# Fitting a helical minibinder to CheW

The surface this binder covers on CheW, a bacterial chemotaxis protein, is a hydrophobic, proline-rich loop beside a stretch of β-strands, with polar side chains around the edges. The binder is a helical miniprotein of 92 residues. All structures and binding changes here are computed by a model, and none is measured.

Target sequence: MVDSRVSEDKAMRVVEDGQLIATFFFGPHMFGLPVEEVIEINKDLEVTPVPLAPPYVAGIINLRGQILTAINLAKRVGLKYELKEEANYHNVICGTRDEPVSLQVERIGDVINVPAHLIEPPPADIDGLDVKYVKNVSKLPDRLLVILNGDLVRASH

Starting binder: MSLEERAERLREEHPEELSRLWFLIMDTFKGIFNPDDSDGDLEDDLDEVYEYGESFAKNNGYDPEVFERVYDVQVEVILKAWREQQRRRRRR

A model of the two together, with the target as the first chain:
Amino acid sequence: MVDSRVSEDKAMRVVEDGQLIATFFFGPHMFGLPVEEVIEINKDLEVTPVPLAPPYVAGIINLRGQILTAINLAKRVGLKYELKEEANYHNVICGTRDEPVSLQVERIGDVINVPAHLIEPPPADIDGLDVKYVKNVSKLPDRLLVILNGDLVRASH
Amino acid sequence: MSLEERAERLREEHPEELSRLWFLIMDTFKGIFNPDDSDGDLEDDLDEVYEYGESFAKNNGYDPEVFERVYDVQVEVILKAWREQQRRRRRR
């Protein structure tokens, strides 16, 4: 007798429910964005200051002829952290290719896979940070990962 | 009056409008300015930014006089920043 059941179970697979997060830092403070929101990371672009811009705007950059707004991420999210004057912050270019923005950060971290059960909603308050910019948090063994709301961080207002 | 003093007064007098008008001007400039157009004229592009931005400001309830003040300051900044960016990129 031939078993006519098709091997449908072979098409089923365990759905991976983790999220790949690009990480970056200000001192001990770890932030991230979903990796699909990151277009590229560029460590060698220089920012032209624009004095009239809002305080959280670091200036403009010229990426291969395209003008981008560069946002100081710590200032944007209200991070209480003593920023060093100028140094070479690094650029996390994010958003869509039509409307990219640079986030200025102190240090680039690794891309990590964060399992869904470790991704939590933002708490009501995070010391030294404006939580409206927080999409999620994840408690890692050595620190808190703050997963940003990329749309709000990049918003023009 | 210096650029910085004019910017400071705008922040003091119109704090809520300044941020929105600044982004309006910059978003409009980025939409008009084409870095690949060798025939482009930055000052003509900035004039086009003024015309579009003033019309948008009027149609959306912004004070046209405040828009003009923000535009005048920002044009000076854009011209300085653009020339400085080009020099630094060439790596003297």

At the start, the binder's Ala7, Leu18, Trp22, Val70 and Val73 surround Leu52 in the CheW loop, and its Arg11 hydrogen bonds to the backbone of CheW Pro51. Binder helices 2 and 4 extend toward the strands. Each mutant is made from the best design so far, the incumbent, and compared with it. Substitutions always refer to the binder.

## Helix 4 and the edges of the loop

The first mutant combines Q74F, W82H and Q85N and is computed to be neutral. On helix 4, Asn85 rests against CheW Asn62 as the longer glutamine does, and His82 grazes it much like the tryptophan. Phe74 finds no steady partner. These positions seem to tolerate change, and the starting design remains the incumbent.

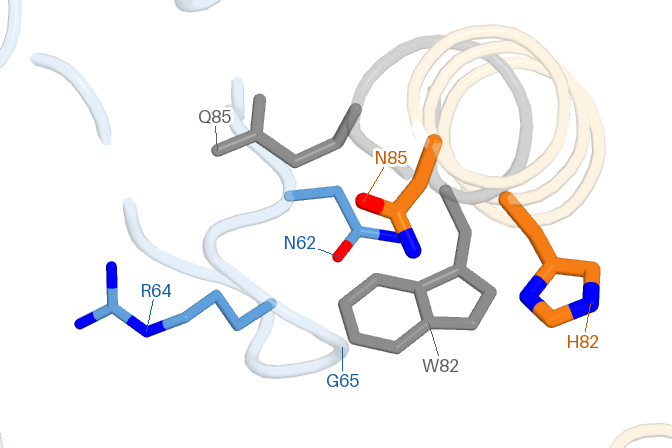
Q85N and W82H beside CheW Asn62, Arg64 and Gly65, with old side chains in gray, new ones in orange and target residues in blue. Here and below, any dashes link polar atoms that lie close in one sampled model; the discussion ignores those that don't recur across predictions.

Q74R with R88Y is computed to be unfavorable. The mutant cannot be placed reliably on CheW, so only the old contacts offer clues. Binder Arg88 forms a salt bridge with CheW Glu46, which a neutral tyrosine cannot reproduce, while Arg74 would bring charge near the target's Val50 and Leu52. Either could be costly.

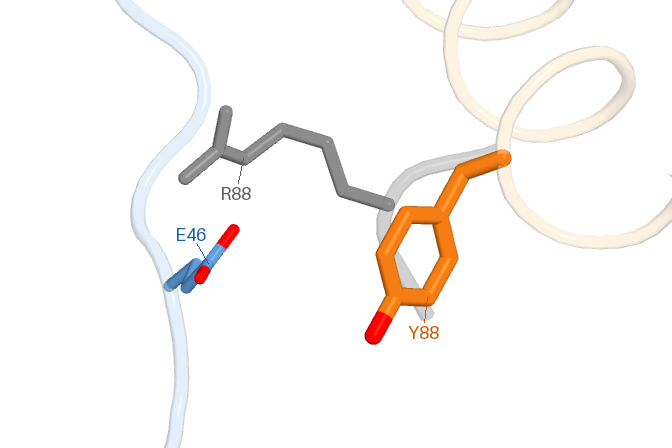
R88Y near CheW Glu46, with the mutant overlaid on the earlier pose.

The pairing of S19Y and V70W also comes out unfavorable in the computation, with no dependable binding geometry. In the incumbent, Ser19 lies against CheW Pro54 and Val70 against CheW Leu52. Both are compact side chains, and large aromatic rings may crowd the loop.

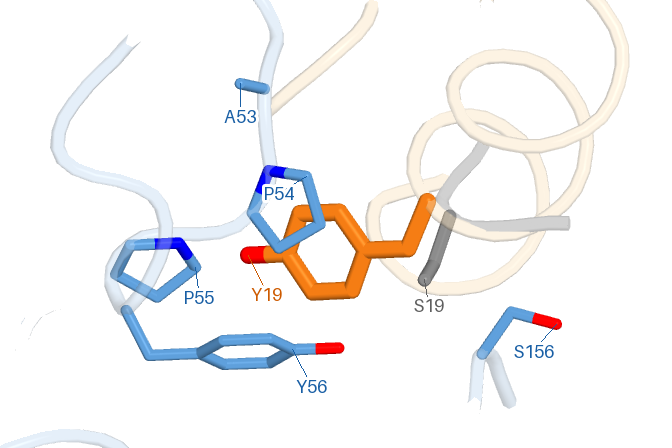
S19Y among CheW Ala53, Pro54, Pro55, Tyr56 and Ser156.

For R11S with V77L, the computed effect is unfavorable. The complex is uncertain, but serine is probably too short to replace the arginine's hydrogen bond to the CheW Pro51 backbone. Leucine also adds bulk where binder Val77 already meets CheW Val50.

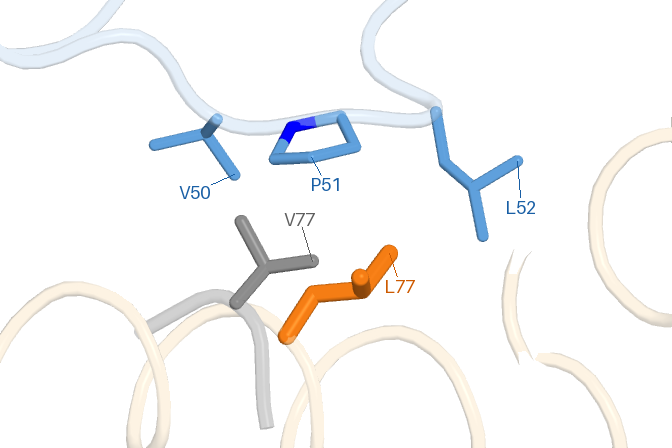
V77L next to CheW Val50, Pro51 and Leu52.

Q85Y and Q86Y together make no appreciable computed difference. Binder Tyr85 keeps the contact with CheW Asn62 and spreads onto the neighboring Arg64 and Gly65, while binder position 86 has no lasting partner before or after. Covering more of this polar edge brings no evident benefit, so the starting design stays.

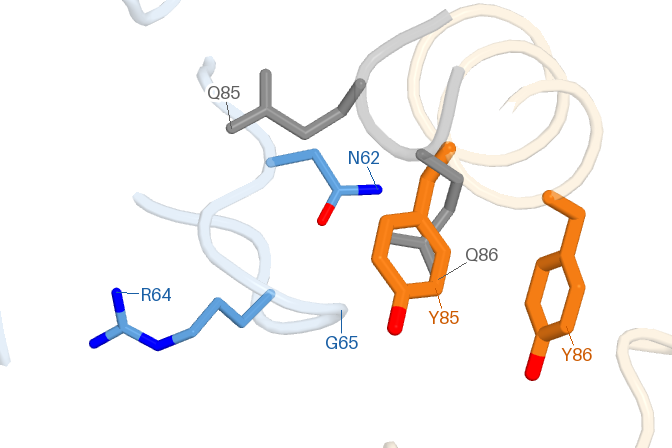
Q85Y and Q86Y with CheW Asn62, Arg64 and Gly65.

## Helix 1 and the cluster around CheW Leu52

R11K with E84Q is computed to be strongly favorable, and this mutant becomes the incumbent. Binder Lys11 makes the same hydrogen bond to the CheW Pro51 backbone as arginine. On helix 4, Gln84 brushes CheW Glu46 and Thr48, where glutamate has no steady contact. Removing a negative charge near the target's Glu46 may relieve repulsion, but these modest contact changes do not explain so large a gain, and neither substitution is tested alone.

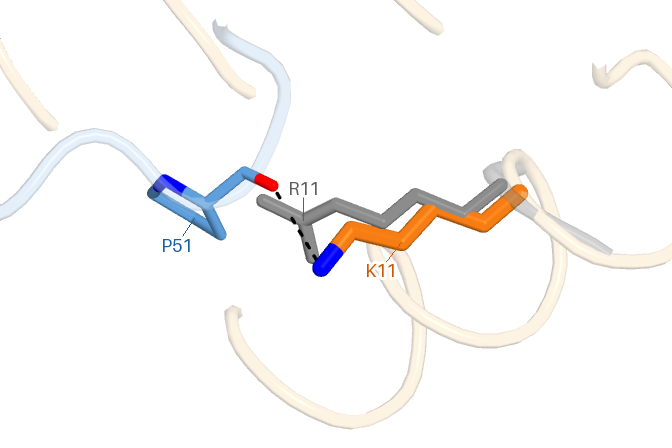
R11K beside CheW Pro51, with the old binder overlaid on the new pose.

Combining W22M, F29W and V70L is computed to be strongly unfavorable and leaves the binder's placement unresolved. The incumbent's Trp22 spans CheW Val50, Leu52, Ala53, Pro54 and Val57, a broad patch that flexible methionine may cover poorly. The other substitutions enlarge side chains already seated against CheW Ile67 and Leu52, so several hydrophobic contacts are at risk together.

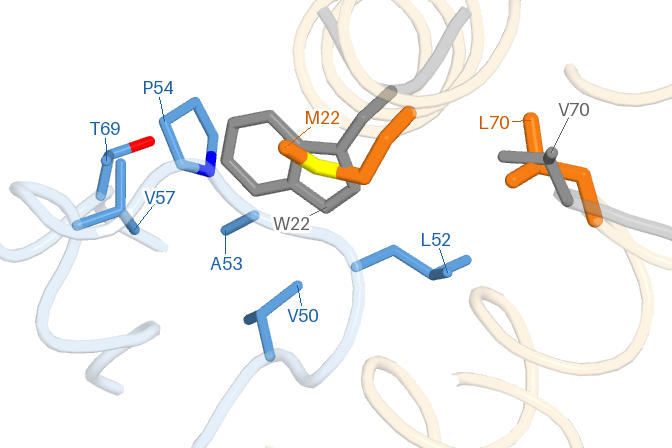
W22M and V70L around CheW Val50, Leu52, Ala53, Pro54 and Val57.

K11L plus P35S gives an unfavorable computed result. Leucine cannot donate a side-chain hydrogen bond to CheW Pro51 and settles against CheW Pro55, while Ser35, in a binder loop, gives up the proline's contacts with CheW Gly65 and Gln66. The binder shifts, and its Leu10 and Leu18 leave CheW Leu52. New contacts along helix 2 apparently fail to compensate.

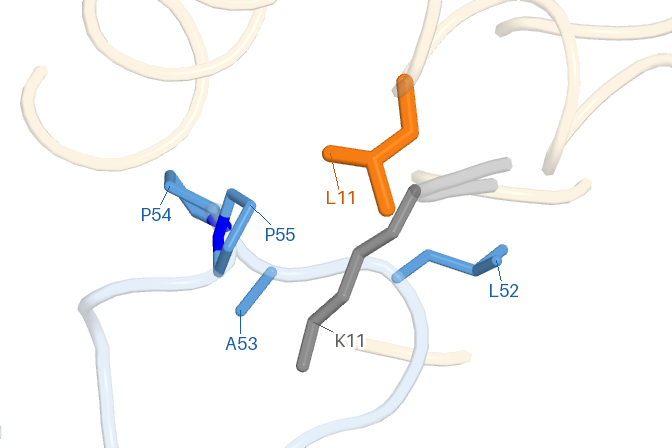
K11L alongside CheW Leu52, Ala53, Pro54 and Pro55.

## Across the strands and the loop backbone

The mutant carrying A7E, F23L and A81Y is computed to be unfavorable. Binder Glu7 and Leu23 keep their predecessors' partners, and Tyr81 extends from CheW Ile60 to hydrogen bond with the backbone of CheW Asn62. However, binder Lys11 loses its bond to CheW Pro51, and binder Val70 comes off CheW Leu52. The gain on the strand may come at the loop's expense.

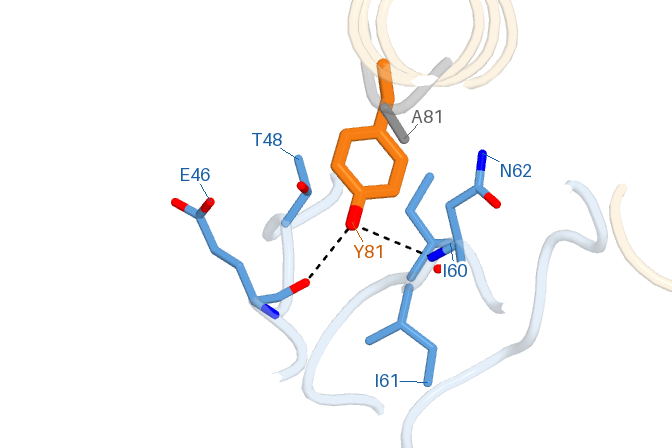
A81Y near CheW Glu46, Thr48, Ile60 and Asn62.

F23W, K30L and A81G are likewise unfavorable in the model. Binder Trp23 adds contact with CheW Thr69 and a hydrogen bond to the CheW Ser156 backbone. Against that, Leu30 forfeits the lysine's hydrogen bond to CheW Thr69, and Gly81 no longer reaches CheW Ile60. Glycine may also destabilize helix 4.

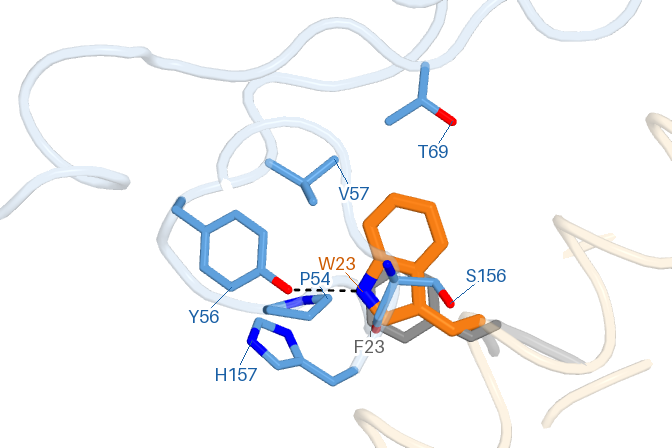
F23W among CheW Pro54, Tyr56, Thr69 and Ser156.

With K11A and Q74E, the computed change is strongly unfavorable. Neither new side chain holds a contact: alanine drops the bond to the CheW Pro51 backbone, and glutamate loses the glutamine's light touch on CheW Val50 and Ile60. Like the serine and leucine mutants, this suggests that binder position 11 needs a long hydrogen bond donor, although a charge near hydrophobic residues could also hurt.

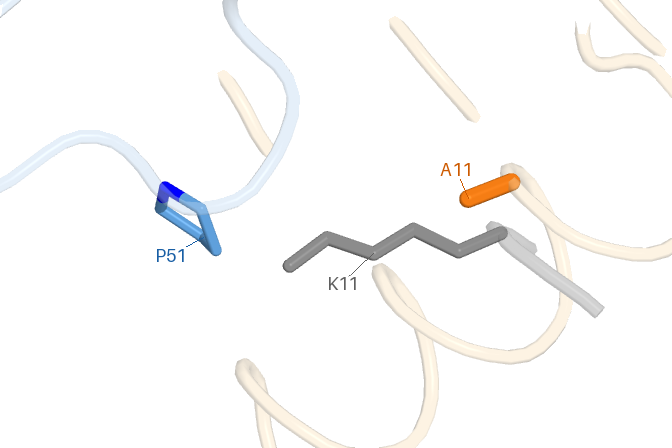
K11A beside CheW Pro51.

## The face of helix 2

L18N with S19E is computed to be favorable, and both substitutions carry forward into a new incumbent. Binder Asn18 only skims CheW Leu52, where leucine sits firmly, while the longer Glu19 makes fuller contact with CheW Pro54 than serine does. Glutamate's methylene groups can lie against a proline ring and leave the charge exposed, which may outweigh the lost leucine contact.

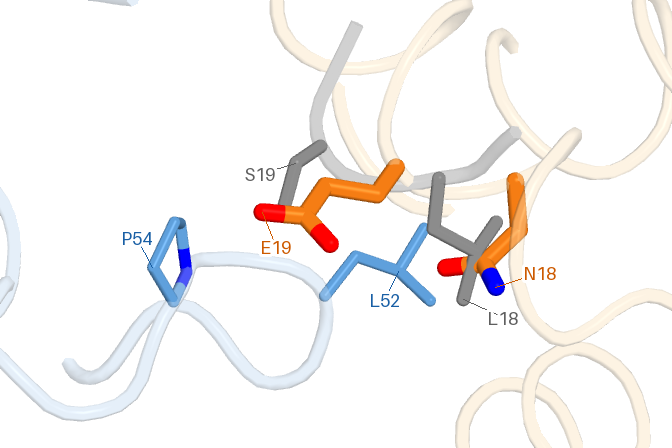
S19E and L18N with CheW Leu52 and Pro54.

A7E, W22F and F33Y are computed to be about neutral as a set and are not kept. Binder Phe22 trades the tryptophan's contact with CheW Leu52 for CheW Val57 and Thr69, and binder Glu7 also lets go of that leucine. The binder's Tyr33 and Glu19 gain hydrogen bonds to the target's Gly65 backbone and Tyr56, respectively. Gains and losses appear to cancel.

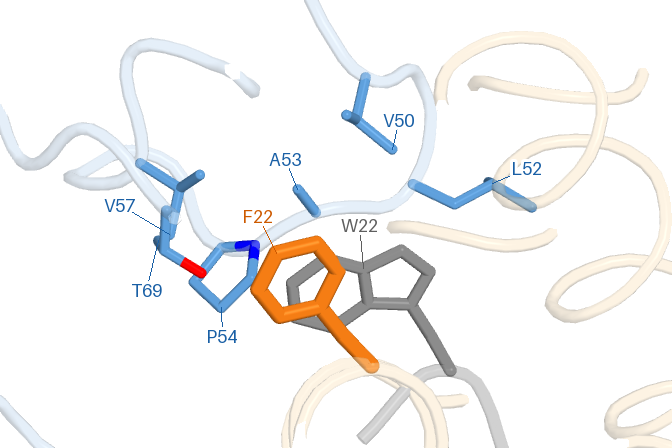
W22F amid CheW Val50, Leu52, Pro54, Val57 and Thr69.

The computation finds A7E, K30R and Q85I strongly unfavorable, and yields no trustworthy complex. In the incumbent, Ala7 touches CheW Pro51 and Leu52, Lys30 hydrogen bonds to CheW Thr69, and Gln85 lies on CheW Asn62. Since A7E and other changes at position 85 occur in neutral mutants, the bulkier Arg30 is a reasonable suspect, though isoleucine or the combination could be responsible.

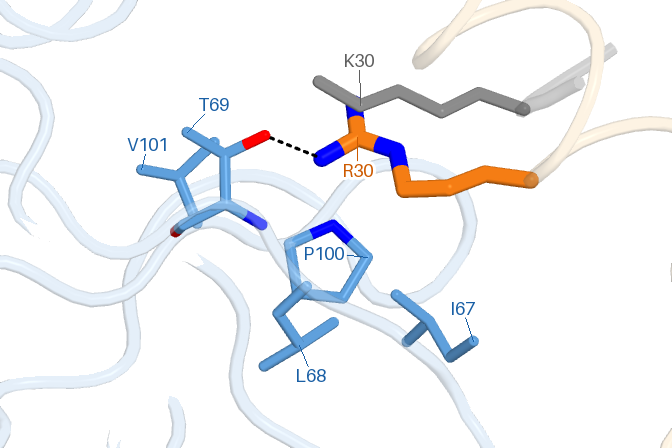
K30R near CheW Ile67, Thr69 and Pro100.

W22F, this time with R69H and V77A, is computed to be favorable, making this mutant the incumbent. Binder Phe22 again leaves CheW Leu52 and reaches CheW Val57 and Thr69. On helix 4, His69 comes just within reach of CheW Leu52, and Ala77 sits more lightly than valine over CheW Val50 and Ile60.

Nearby contacts rearrange too. Binder Lys11 and Asn18 gain hydrogen bonds to the backbones of CheW Ala53 and Leu52, respectively, and binder Glu8 meets that leucine as other helix 1 contacts lapse. Smaller side chains may let the loop settle differently, but W22F also appears in a neutral mutant, so the credit belongs to the combination.

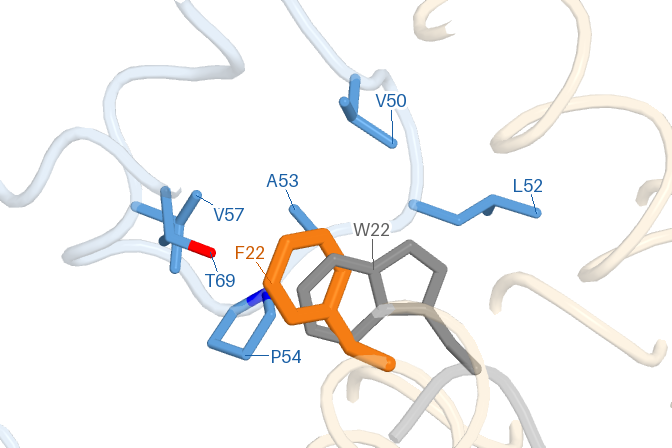
W22F with CheW Val50, Ala53, Pro54, Val57 and Thr69.

Adding A7E, F23Y and D45V is computed to be unfavorable. Binder Tyr23 keeps CheW Ser156 but loses the phenylalanine's contact with CheW Tyr56, and binder Glu7 moves from the target's Leu52 to its Pro51. Position 45, on helix 3, stays out of contact. Some hydrophobic packing is gained, but the hydrogen bonds to the CheW Leu52 and Ala53 backbones disappear, a plausible source of the penalty.

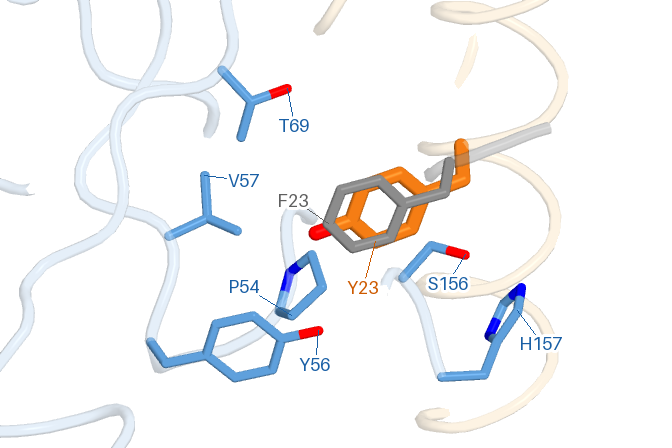
F23Y beside CheW Pro54, Tyr56, Val57 and Ser156.

F23Y with G53A and Q74T also has an unfavorable computed effect. Binder Thr74 loosens the contact with CheW Val50, and the new alanine on helix 3 has no steady target partner. Binder Tyr23 again loses CheW Tyr56, and the same backbone hydrogen bonds vanish. The repetition suggests that the added hydroxyl disturbs how helix 2 sits, although F23Y is never isolated.

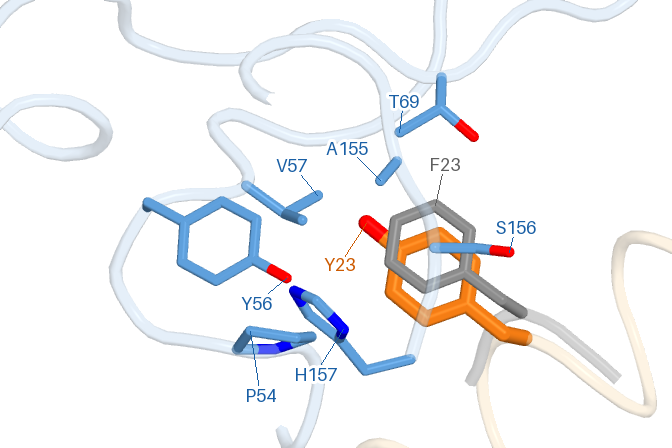
F23Y near CheW Tyr56, Thr69, Ala155 and Ser156.

## The whole interface

The best design carries R11K, L18N, S19E, W22F, R69H, V77A and E84Q, and its predicted binding is far more favorable than that of the starting design.

Final binder: MSLEERAERLKEEHPEENERLFFLIMDTFKGIFNPDDSDGDLEDDLDEVYEYGESFAKNNGYDPEVFEHVYDVQVEAILKAWRQQQRRRRRR

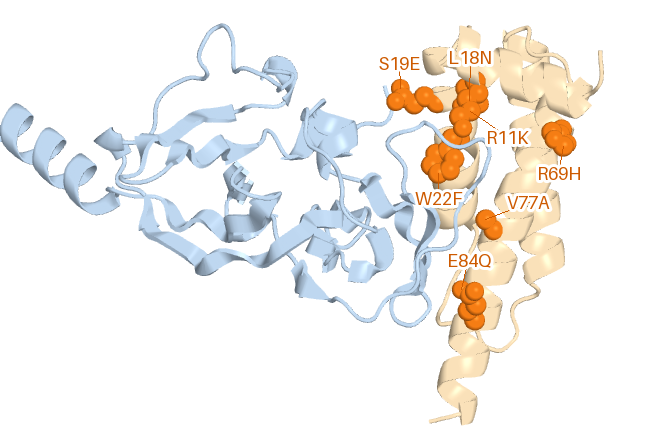
The final complex, with CheW in pale blue, the binder in pale orange and side chains that differ from the start as orange spheres.

The predictions favor a binder that covers the hydrophobic side chains of the CheW loop while hydrogen bonding to its backbone. On the binder, that means a long donor such as lysine at position 11, asparagine at 18, and an aromatic ring at 22 over CheW Val50 through Val57. Compact residues at binder positions 7, 70, 73 and 77 appear to leave the loop room, and phenylalanine is preferred at 23, against CheW Tyr56.

Around that core, the modelled interface favors complementary polar groups. Binder Glu19 hydrogen bonds to CheW Tyr56 and forms a salt bridge with CheW Arg76. On helix 4, neutral Gln84 hydrogen bonds to CheW Thr48, and Arg88 pairs with CheW Glu46.

The predictions argue against short or nonpolar residues at binder position 11, extra bulk at 70, and replacing the binder's Phe23, Lys30 or Arg88, though each warning rests on mutants with several substitutions. They also show little reward for large aromatic side chains added at the edges, especially when the hydrogen bonds to the loop backbone are lost in the exchange.